# Nanobody mutations at the interface with an antirestriction protein

The target was the antirestriction protein from Aeromonas veronii.

Target sequence: MLSIRGGSWEYCEDSLTGTWYMRPVDTSQSIHIAVFGNFFDEKVSPDAAGVIVTLFALNTLCYRFQNEPKVFEAFERLKEFAAKHQEGGAIYRAID

Starting nanobody, numbered sequentially along the chain: QVQLQESGGGLVQAGGSLRLSCAASGTNLSDYVNGWYRQAPGKERELVAGIFSDFVFLYADSVKSRFTISRDNAKNTVYLQMNSLKPEDTAVYYCAALDLGGVMADYWGQGTQVTVSS

Structure prediction before any mutation:
Amino acid sequence: MLSIRGGSWEYCEDSLTGTWYMRPVDTSQSIHIAVFGNFFDEKVSPDAAGVIVTLFALNTLCYRFQNEPKVFEAFERLKEFAAKHQEGGAIYRAID
Amino acid sequence: QVQLQESGGGLVQAGGSLRLSCAASGTNLSDYVNGWYRQAPGKERELVAGIFSDFVFLYADSVKSRFTISRDNAKNTVYLQMNSLKPEDTAVYYCAALDLGGVMADYWGQGTQVTVSS
Repeated sequence: MLSIRGGSWEYCEDSLTGTWYMRPVDTSQSIHIAVFGNFFDEKVSPDAAGVIVTLFALNTLCYRFQNEPKVFEAFERLKEFAAKHQEGGAIYRAID
Repeated sequence: QVQLQESGGGLVQAGGSLRLSCAASGTNLSDYVNGWYRQAPGKERELVAGIFSDFVFLYADSVKSRFTISRDNAKNTVYLQMNSLKPEDTAVYYCAALDLGGVMADYWGQGTQVTVSS
């Protein structure tokens, strides 16, 4: 996993698949995510938090630009990455 | 030119409340991830709370249920409501805006001091 820092958030990329997401720069604290409407209110690692928020951002872009295949491909790849993630259950509950 | 200006800090007794404001100019805060960070003397800056959209919120575990981040899009202002304050919350609080749409660019305010006395 390649990581490039840009301030308080860092870009993460799986060089094998090109899957990418943004996450908070490494902290010693778990992050609590609340998603209105999904009744999700759970503590996750900073890495899982990054995957969750990036999936929401890409989902928004998919709706806004329905004909843009690059956005849809990025979204689908990150969902596949999330399914194999150590915290995949929490991630999928957050985005349900 | 994007500018972020924090206000609302001050001295408060433990158990008290403060509301921080971060007014933005030069852009719409709703186009960014908005966050509050804090830095106590001798410590690293840490994430306190963030808004990713109107419905996705992040909190550090140490402030969950005591702090609430919110945004007023009409006023282009993000807030941090801080309740049940503890001496450990003493820090300079910074507002930040993060652009997830391209090259990472963080915009930061100058900071506002929060001091919680026992």

All structures and binding effects described here were predicted by computation, and none was measured.

## The CDR2 strand and CDR3

The first mutant combined F57→R in the binder's CDR2 with D106→S in CDR3. F57 formed a backbone hydrogen bond with target A34, while D106 grazed target G6, G7 and S8. Predicted affinity was about the same as for the starting design, which remained the baseline. R57 kept the backbone bond, which probably explains its tolerance. S106 made no stable contact, and binder S62 lost a hydrogen bond to target Q29.

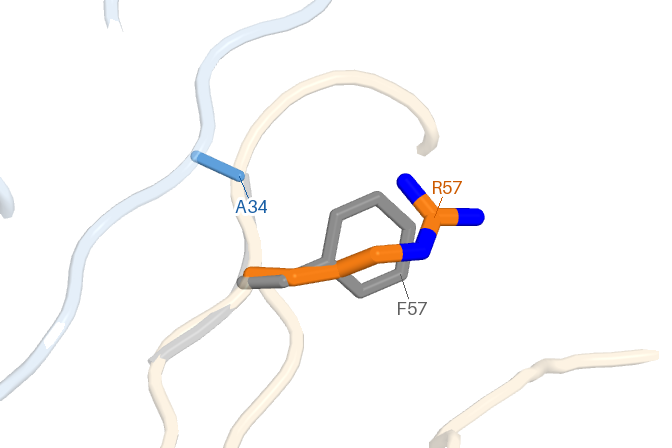
F57→R beside target A34, with the old side chain in gray, the new one in orange and the target in blue. These views use one predicted model apiece and draw its polar contacts as dashes; the text counts only contacts that most of the models share.

F55→T and M104→G were tested next. F55 lay against target V35, F36 and F56 and paired with the F36 backbone, and M104 touched target M22. The modelled interface neither improved nor deteriorated appreciably. T55 retained only the backbone bond and G104 had no lasting contact, suggesting that neither large side chain was essential.

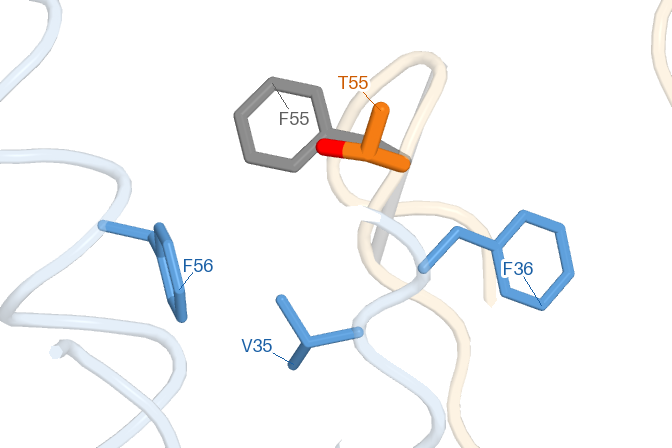
F55→T with target V35, F36 and F56.

L58→I and Y59→L altered adjacent CDR2 residues. L58 sat among target W9, I31, I33 and V53, and Y59 paired its backbone with target H32. This mutant was predicted to bind far worse. It could not be placed reliably on the target, so no contacts were available to explain the loss or assign it to either mutation.

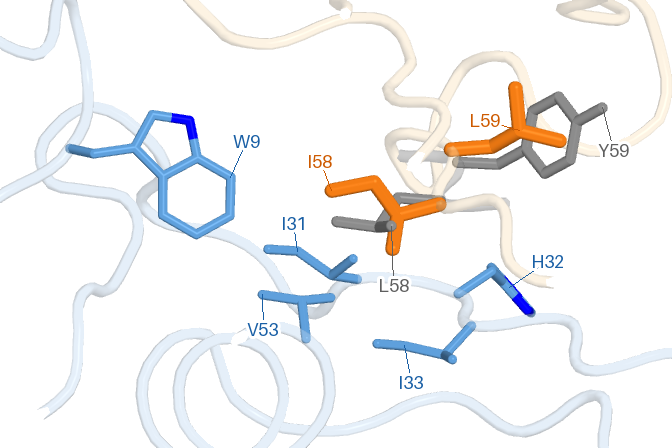
L58→I and Y59→L with target W9, I31, H32, I33 and V53.

V33→I in CDR1 was paired with D106→E. V33 had no consistent partner, and D106 only brushed the target loop from G6 to S8. The pair was predicted to improve binding and became the baseline. Binder I33 reached target V53, while E106 rested on target G7 and hydrogen bonded to S8 and to the backbone of S8 and W9. Binder M104 also gained contact with target E10 and Y11. Each mutation added one carbon, so greater reach was a plausible reason, although their contributions were not separated.

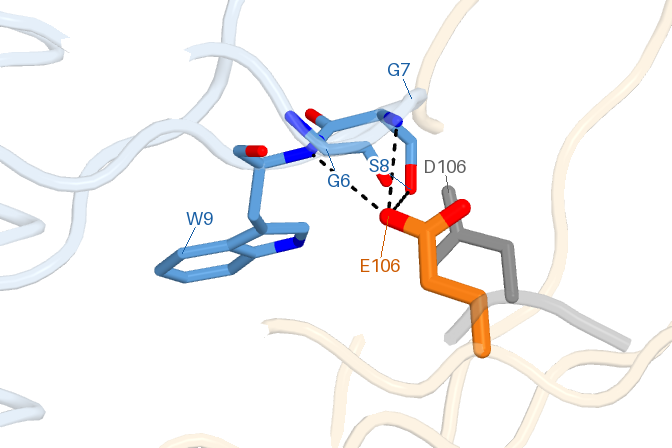
D106→E with target G6, G7, S8 and W9.

Y59→F and M104→I were introduced into this new baseline. Y59 was backbone bonded to target H32, and M104 now lay across target R5, E10, Y11 and M22. Predicted affinity was essentially unchanged. F59 preserved the backbone bond, implying that the tyrosine hydroxyl was dispensable, and I104 touched only M22.

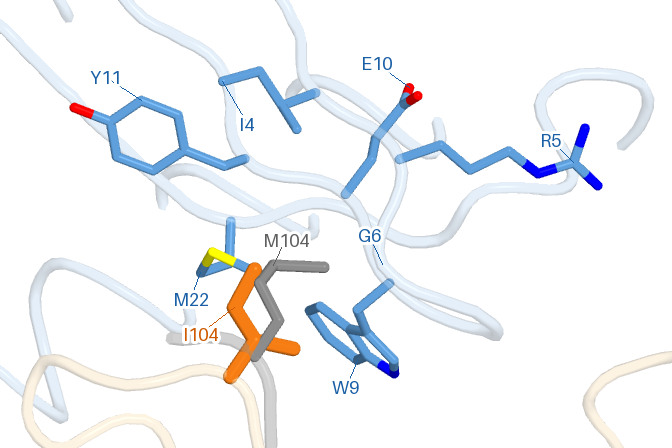
M104→I with nearby target residues, including R5, E10, Y11 and M22.

Another mutant carried F57→T and M104→L. F57 touched target F36 in addition to bonding with A34, and M104 covered the same patch around target M22. The mutant was predicted to bind about as well as the baseline. T57 kept only its backbone bond and L104 only M22, while binder I33 gained contact with target W9 and binder V56 with target I33. The methionine's broader contacts appeared to add little.

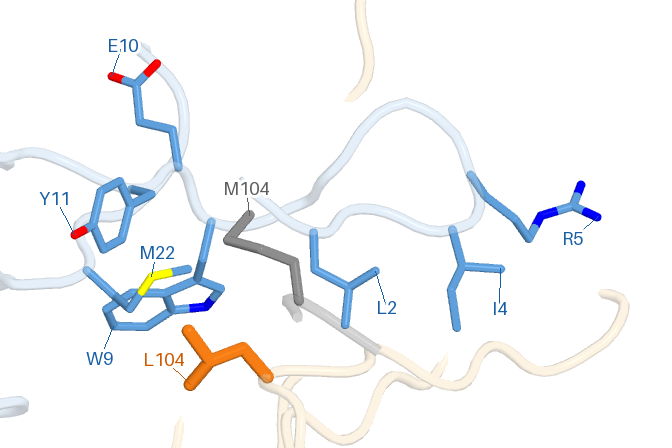
M104→L with nearby target residues, including R5, E10, Y11 and M22.

## The hydrophobic patch and its polar borders

L58→I was then combined with E106→H. L58 contacted target W9, I31, I33 and V53, and E106 hydrogen bonded to target S8 and W9. The modelled interface deteriorated sharply. I58 no longer reached V53, and H106 made no persistent contact. Isoleucine branches closer to the backbone than leucine and may have fitted the patch poorly, consistent with the earlier I58 mutant, but the lost glutamate bonds offered a second explanation.

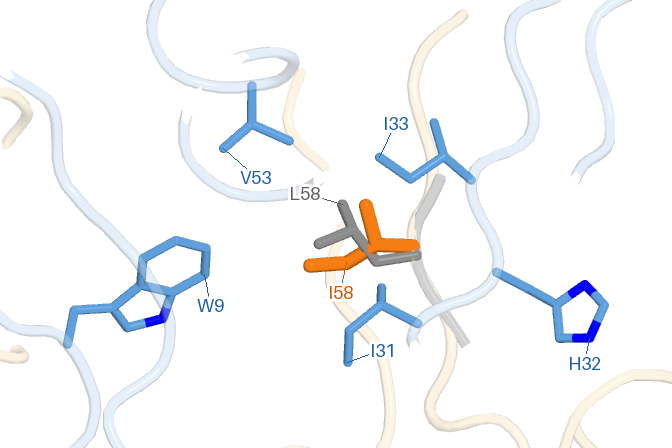
L58→I with target W9, I31, H32, I33 and V53.

D31→E and M104→Q changed CDR1 and CDR3 together. D31 formed a salt bridge with target R64, and M104 touched target R5, E10, Y11 and M22. No appreciable change in affinity was predicted. E31 made only marginal contact with R64, Q104 retained M22 alone, and binder E106 lost its bond to the target W9 backbone. The salt bridge therefore seemed dispensable, at least when the negative charge was kept.

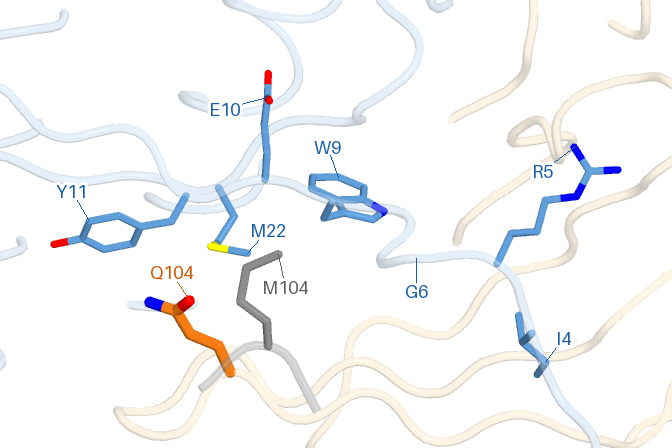
M104→Q with nearby target residues, including R5, E10, Y11 and M22.

D31→R was tested with V56→T. D31 was the salt bridge partner of target R64, and V56 rested against target V35 and F56. These mutations were expected to reduce affinity greatly, and no reliable binding orientation emerged. Arginine may have been repelled by R64, or threonine may have brought a hydroxyl into a nonpolar contact, but neither idea could be checked against the contacts.

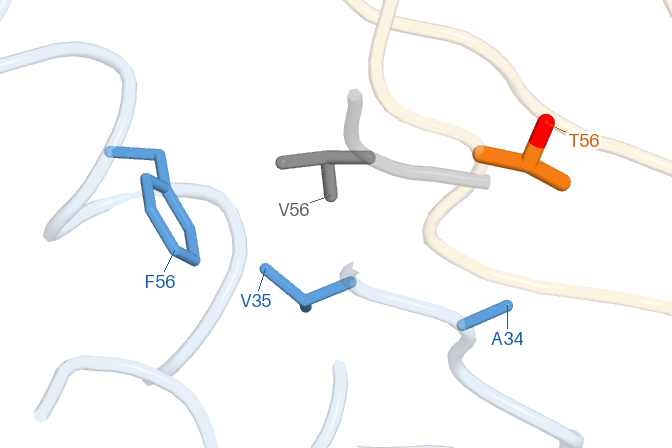
V56→T, superimposed on the baseline pose, with target A34, V35 and F56.

F57→V accompanied E106→H in the next mutant. F57 contacted target A34 and F36, while E106 engaged target G7, S8 and W9. Predicted binding stayed level with the baseline. V57 preserved both interactions, H106 merely grazed target G6, and binder M104 lost target E10. Because the glutamate bonds could be given up here, L58→I became the likelier cause of the loss predicted when it was paired with E106→H.

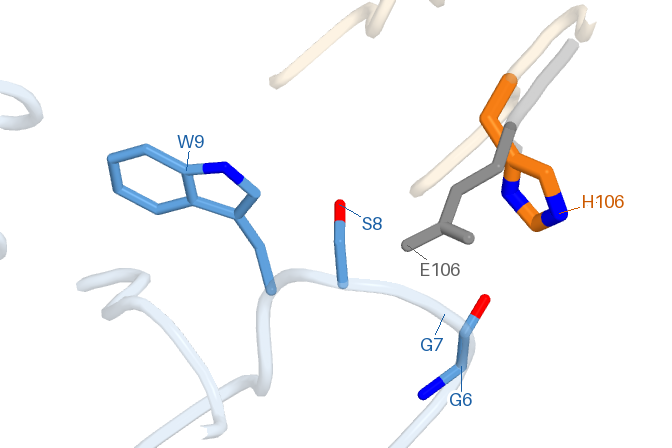
E106→H with target G6, G7, S8 and W9.

L58→W and L100→I followed. L58 occupied the patch formed by target W9, I31, I33 and V53, and L100 in CDR3 touched target M22. Predicted affinity was much higher, and both mutations entered the baseline. W58 contacted the same residues as leucine, whereas I100 shifted to A57 on a target helix. New packing appeared between binder D31 and target R64, binder I33 and target W9, and binder L47 and target I31. Binder Y37 lost its hydrogen bond to target W9, and binder F57 and M104 lost target F36 and E10, respectively. The broad indole ring probably covered the patch more completely, though I100 may also have contributed.

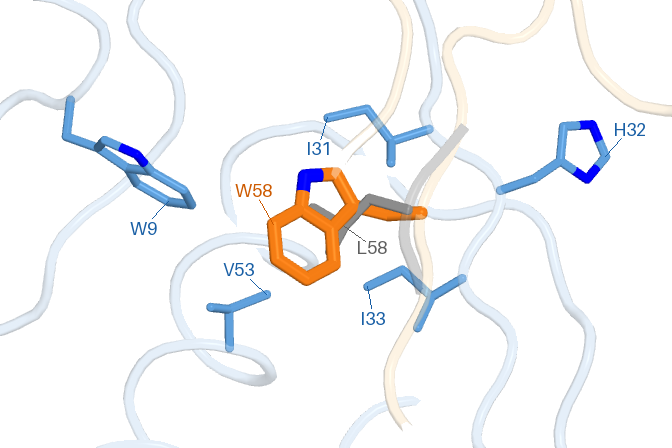
L58→W with target W9, I31, H32, I33 and V53.

## The target helix and the paired strands

D31→T and I100→N were made in the W58 baseline. D31 both lay against target R64 and formed a salt bridge with it, and I100 touched target A57. The pair was predicted to impair binding severely. T31 scarcely reached R64, and N100 only skimmed target A57 and L61. Binder L98 also lost target M22, although binder Y37 regained its bond to target W9. A polar amide probably suited this nonpolar helix surface poorly, and removing the charge near R64 may have added to the cost.

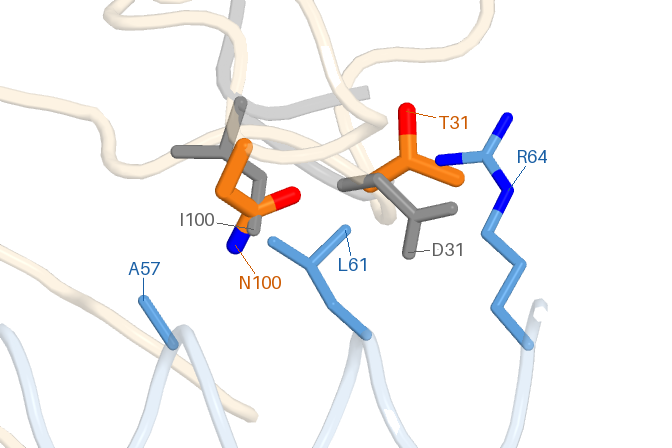
I100→N and D31→T with target A57, L61 and R64.

Y59→D was combined with E106→H. Y59 paired with the backbone of target H32, and E106 touched and hydrogen bonded to target S8. Predicted affinity was far lower, and the binder had no well-defined position on the target. Since H106 had been tolerated once, suspicion fell mainly on D59. Aspartate is a poor strand former and might have disturbed the backbone pairing, but there were no contacts to confirm this.

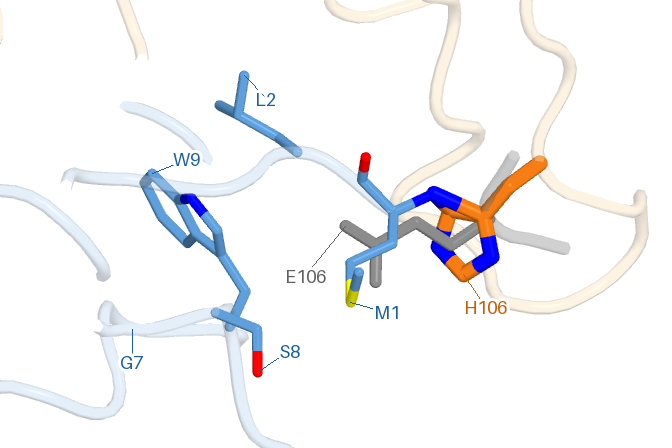
E106→H with target M1, L2, G7, S8 and W9.

F52→Y and F57→G both lay in CDR2. F52 rested on target helix residues F56, A57 and T60, and F57 bonded to the target A34 backbone. The mutations were expected to leave affinity much as it was. Y52 kept F56 and A57 and hydrogen bonded to T60, and even glycine preserved the A34 bond. Binder I51 replaced F55 against target F36, while binder D61 and S62 lost backbone bonds to target S30 and Q29. These gains and losses may have roughly cancelled.

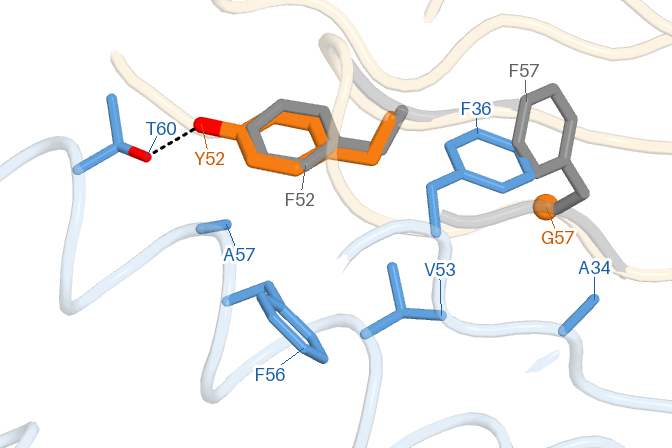
F52→Y and F57→G with target A34, F36, V53, F56, A57 and T60.

F52→L was paired with W58→L. F52 lay on target F56, A57 and T60, and W58 covered target W9, I31, I33 and V53. The mutant was predicted to bind worse. L52 touched only target V53, and L58 only target I31 and V53. The packing that binder D31, I33 and L47 had gained alongside W58 disappeared, although binder Y37 and F57 recovered their contacts with target W9 and F36. Reduced coverage by the smaller side chains was the likely reason, with neither mutation isolated.

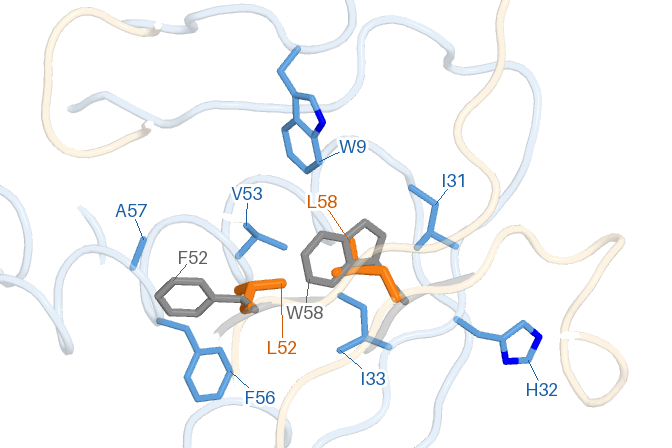
W58→L and F52→L with target W9, I31, H32, I33, V53, F56 and A57.

## The outer loops and central CDR2

Y32→S in CDR1 was tested with M104→P in CDR3. Y32 had no stable target contact, and M104 touched target Y11 and M22. The modelled interface improved, and this mutant became the baseline. Neither new residue made a lasting contact, and the only gain was binder L47 against target D26, so the contacts did not readily explain the result. Proline might have restricted CDR3 to a favorable shape, but an effect of S32 was also possible.

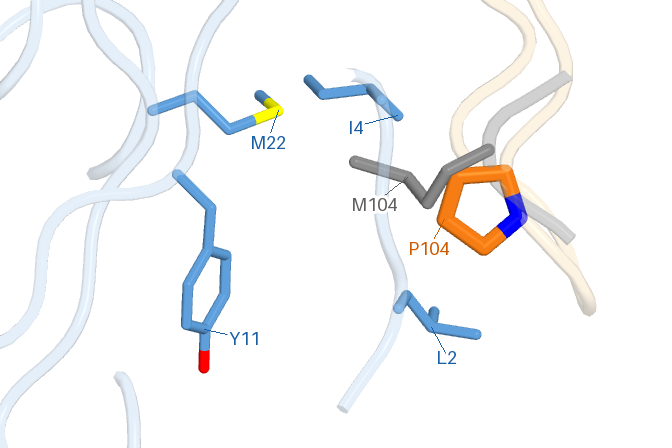
M104→P with target L2, I4, Y11 and M22.

F55→T and W58→L were introduced into that baseline. F55 lay against target V35 and F56 and bonded to the F36 backbone, while W58 spanned target W9, I31, I33 and V53. The combination was expected to reduce affinity substantially. T55 kept only its backbone bond, and L58 lost W9. Binder L47 lost its contacts with target D26, while binder E46 moved clear of that like charge and binder Y37 regained its bond to W9. As T55 had been tolerated earlier, removal of the tryptophan was the more probable cause.

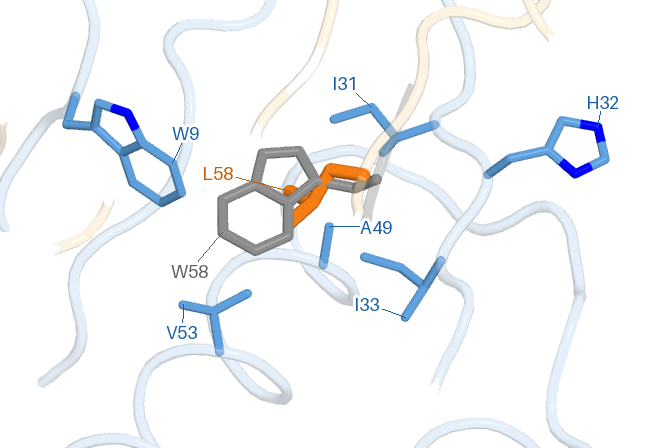
W58→L with target W9, I31, H32, I33, A49 and V53.

W58→L was also combined with F57→T. W58 occupied the same hydrophobic patch, and F57 supplied the backbone bond to target A34. This mutant was predicted to bind much worse. T57 retained the bond, but L58 again failed to reach target W9. Binder L47 lost packing with target D26 and I31, and binder I100 with target L61. Binder Y37 bonded to W9 and binder V56 gained target I33, apparently without compensating. The earlier tolerance of T57 again pointed to the loss of W58.

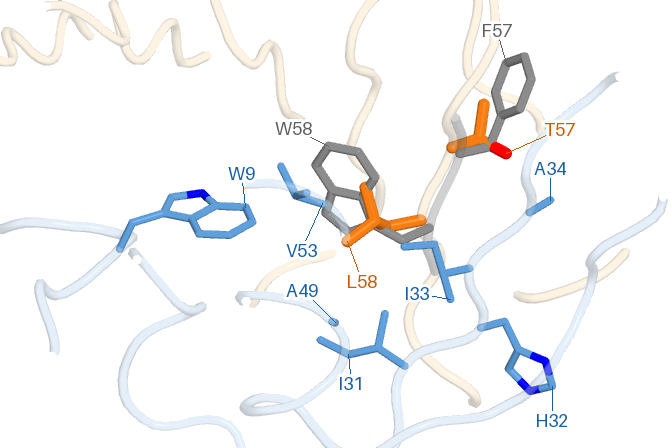
W58→L and F57→T with target W9, I31, H32, I33, A34, A49 and V53.

## The whole interface

The best design carried Y32→S, V33→I, L58→W, L100→I, M104→P and D106→E. It was predicted to bind far better than the starting nanobody, and its interface was modelled with confidence.

Final sequence: QVQLQESGGGLVQAGGSLRLSCAASGTNLSDSINGWYRQAPGKERELVAGIFSDFVFWYADSVKSRFTISRDNAKNTVYLQMNSLKPEDTAVYYCAALDIGGVPAEYWGQGTQVTVSS

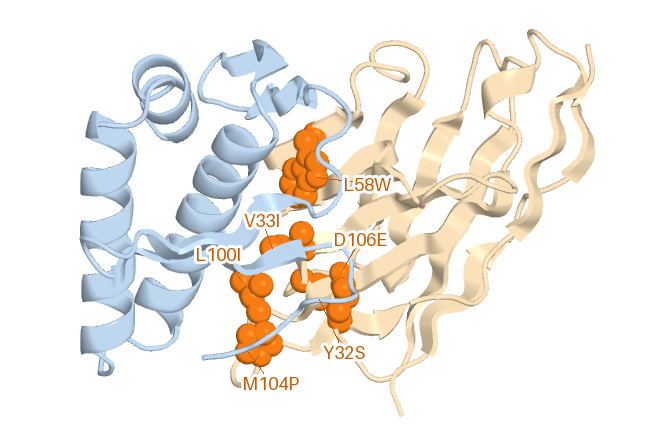
The final complex, with the target in pale blue, the binder in pale orange and side chains that differ from the start as orange spheres.

The predictions favored a binder that paired its CDR2 backbone with target H32, A34 and F36 and covered the adjoining hydrophobic surface. The clearest preference was for tryptophan at binder position 58, against target W9, I31, I33 and V53. Around it, the favored designs had an aromatic residue at binder position 52, valine at 56 and isoleucines at 33 and 100, all touching the target helix. They also kept tyrosine or phenylalanine at 59 and an acidic residue at 31, near target R64. Glutamate at binder position 106 supplied hydrogen bonds to target S8 but appeared replaceable.

Binder positions 55, 57 and 104 were more permissive, the first two probably because their backbone bonds survived substitution. Serine at 32 and proline at 104 were favored together without steady contact with the target. Because mutations always came in pairs, each single-position preference remained an inference. Within that limit, the predictions argued against isoleucine or a return to leucine at binder position 58 and, less certainly, against nonaromatic residues at 59, polar residues at 56 or 100, and removal or reversal of the negative charge at 31.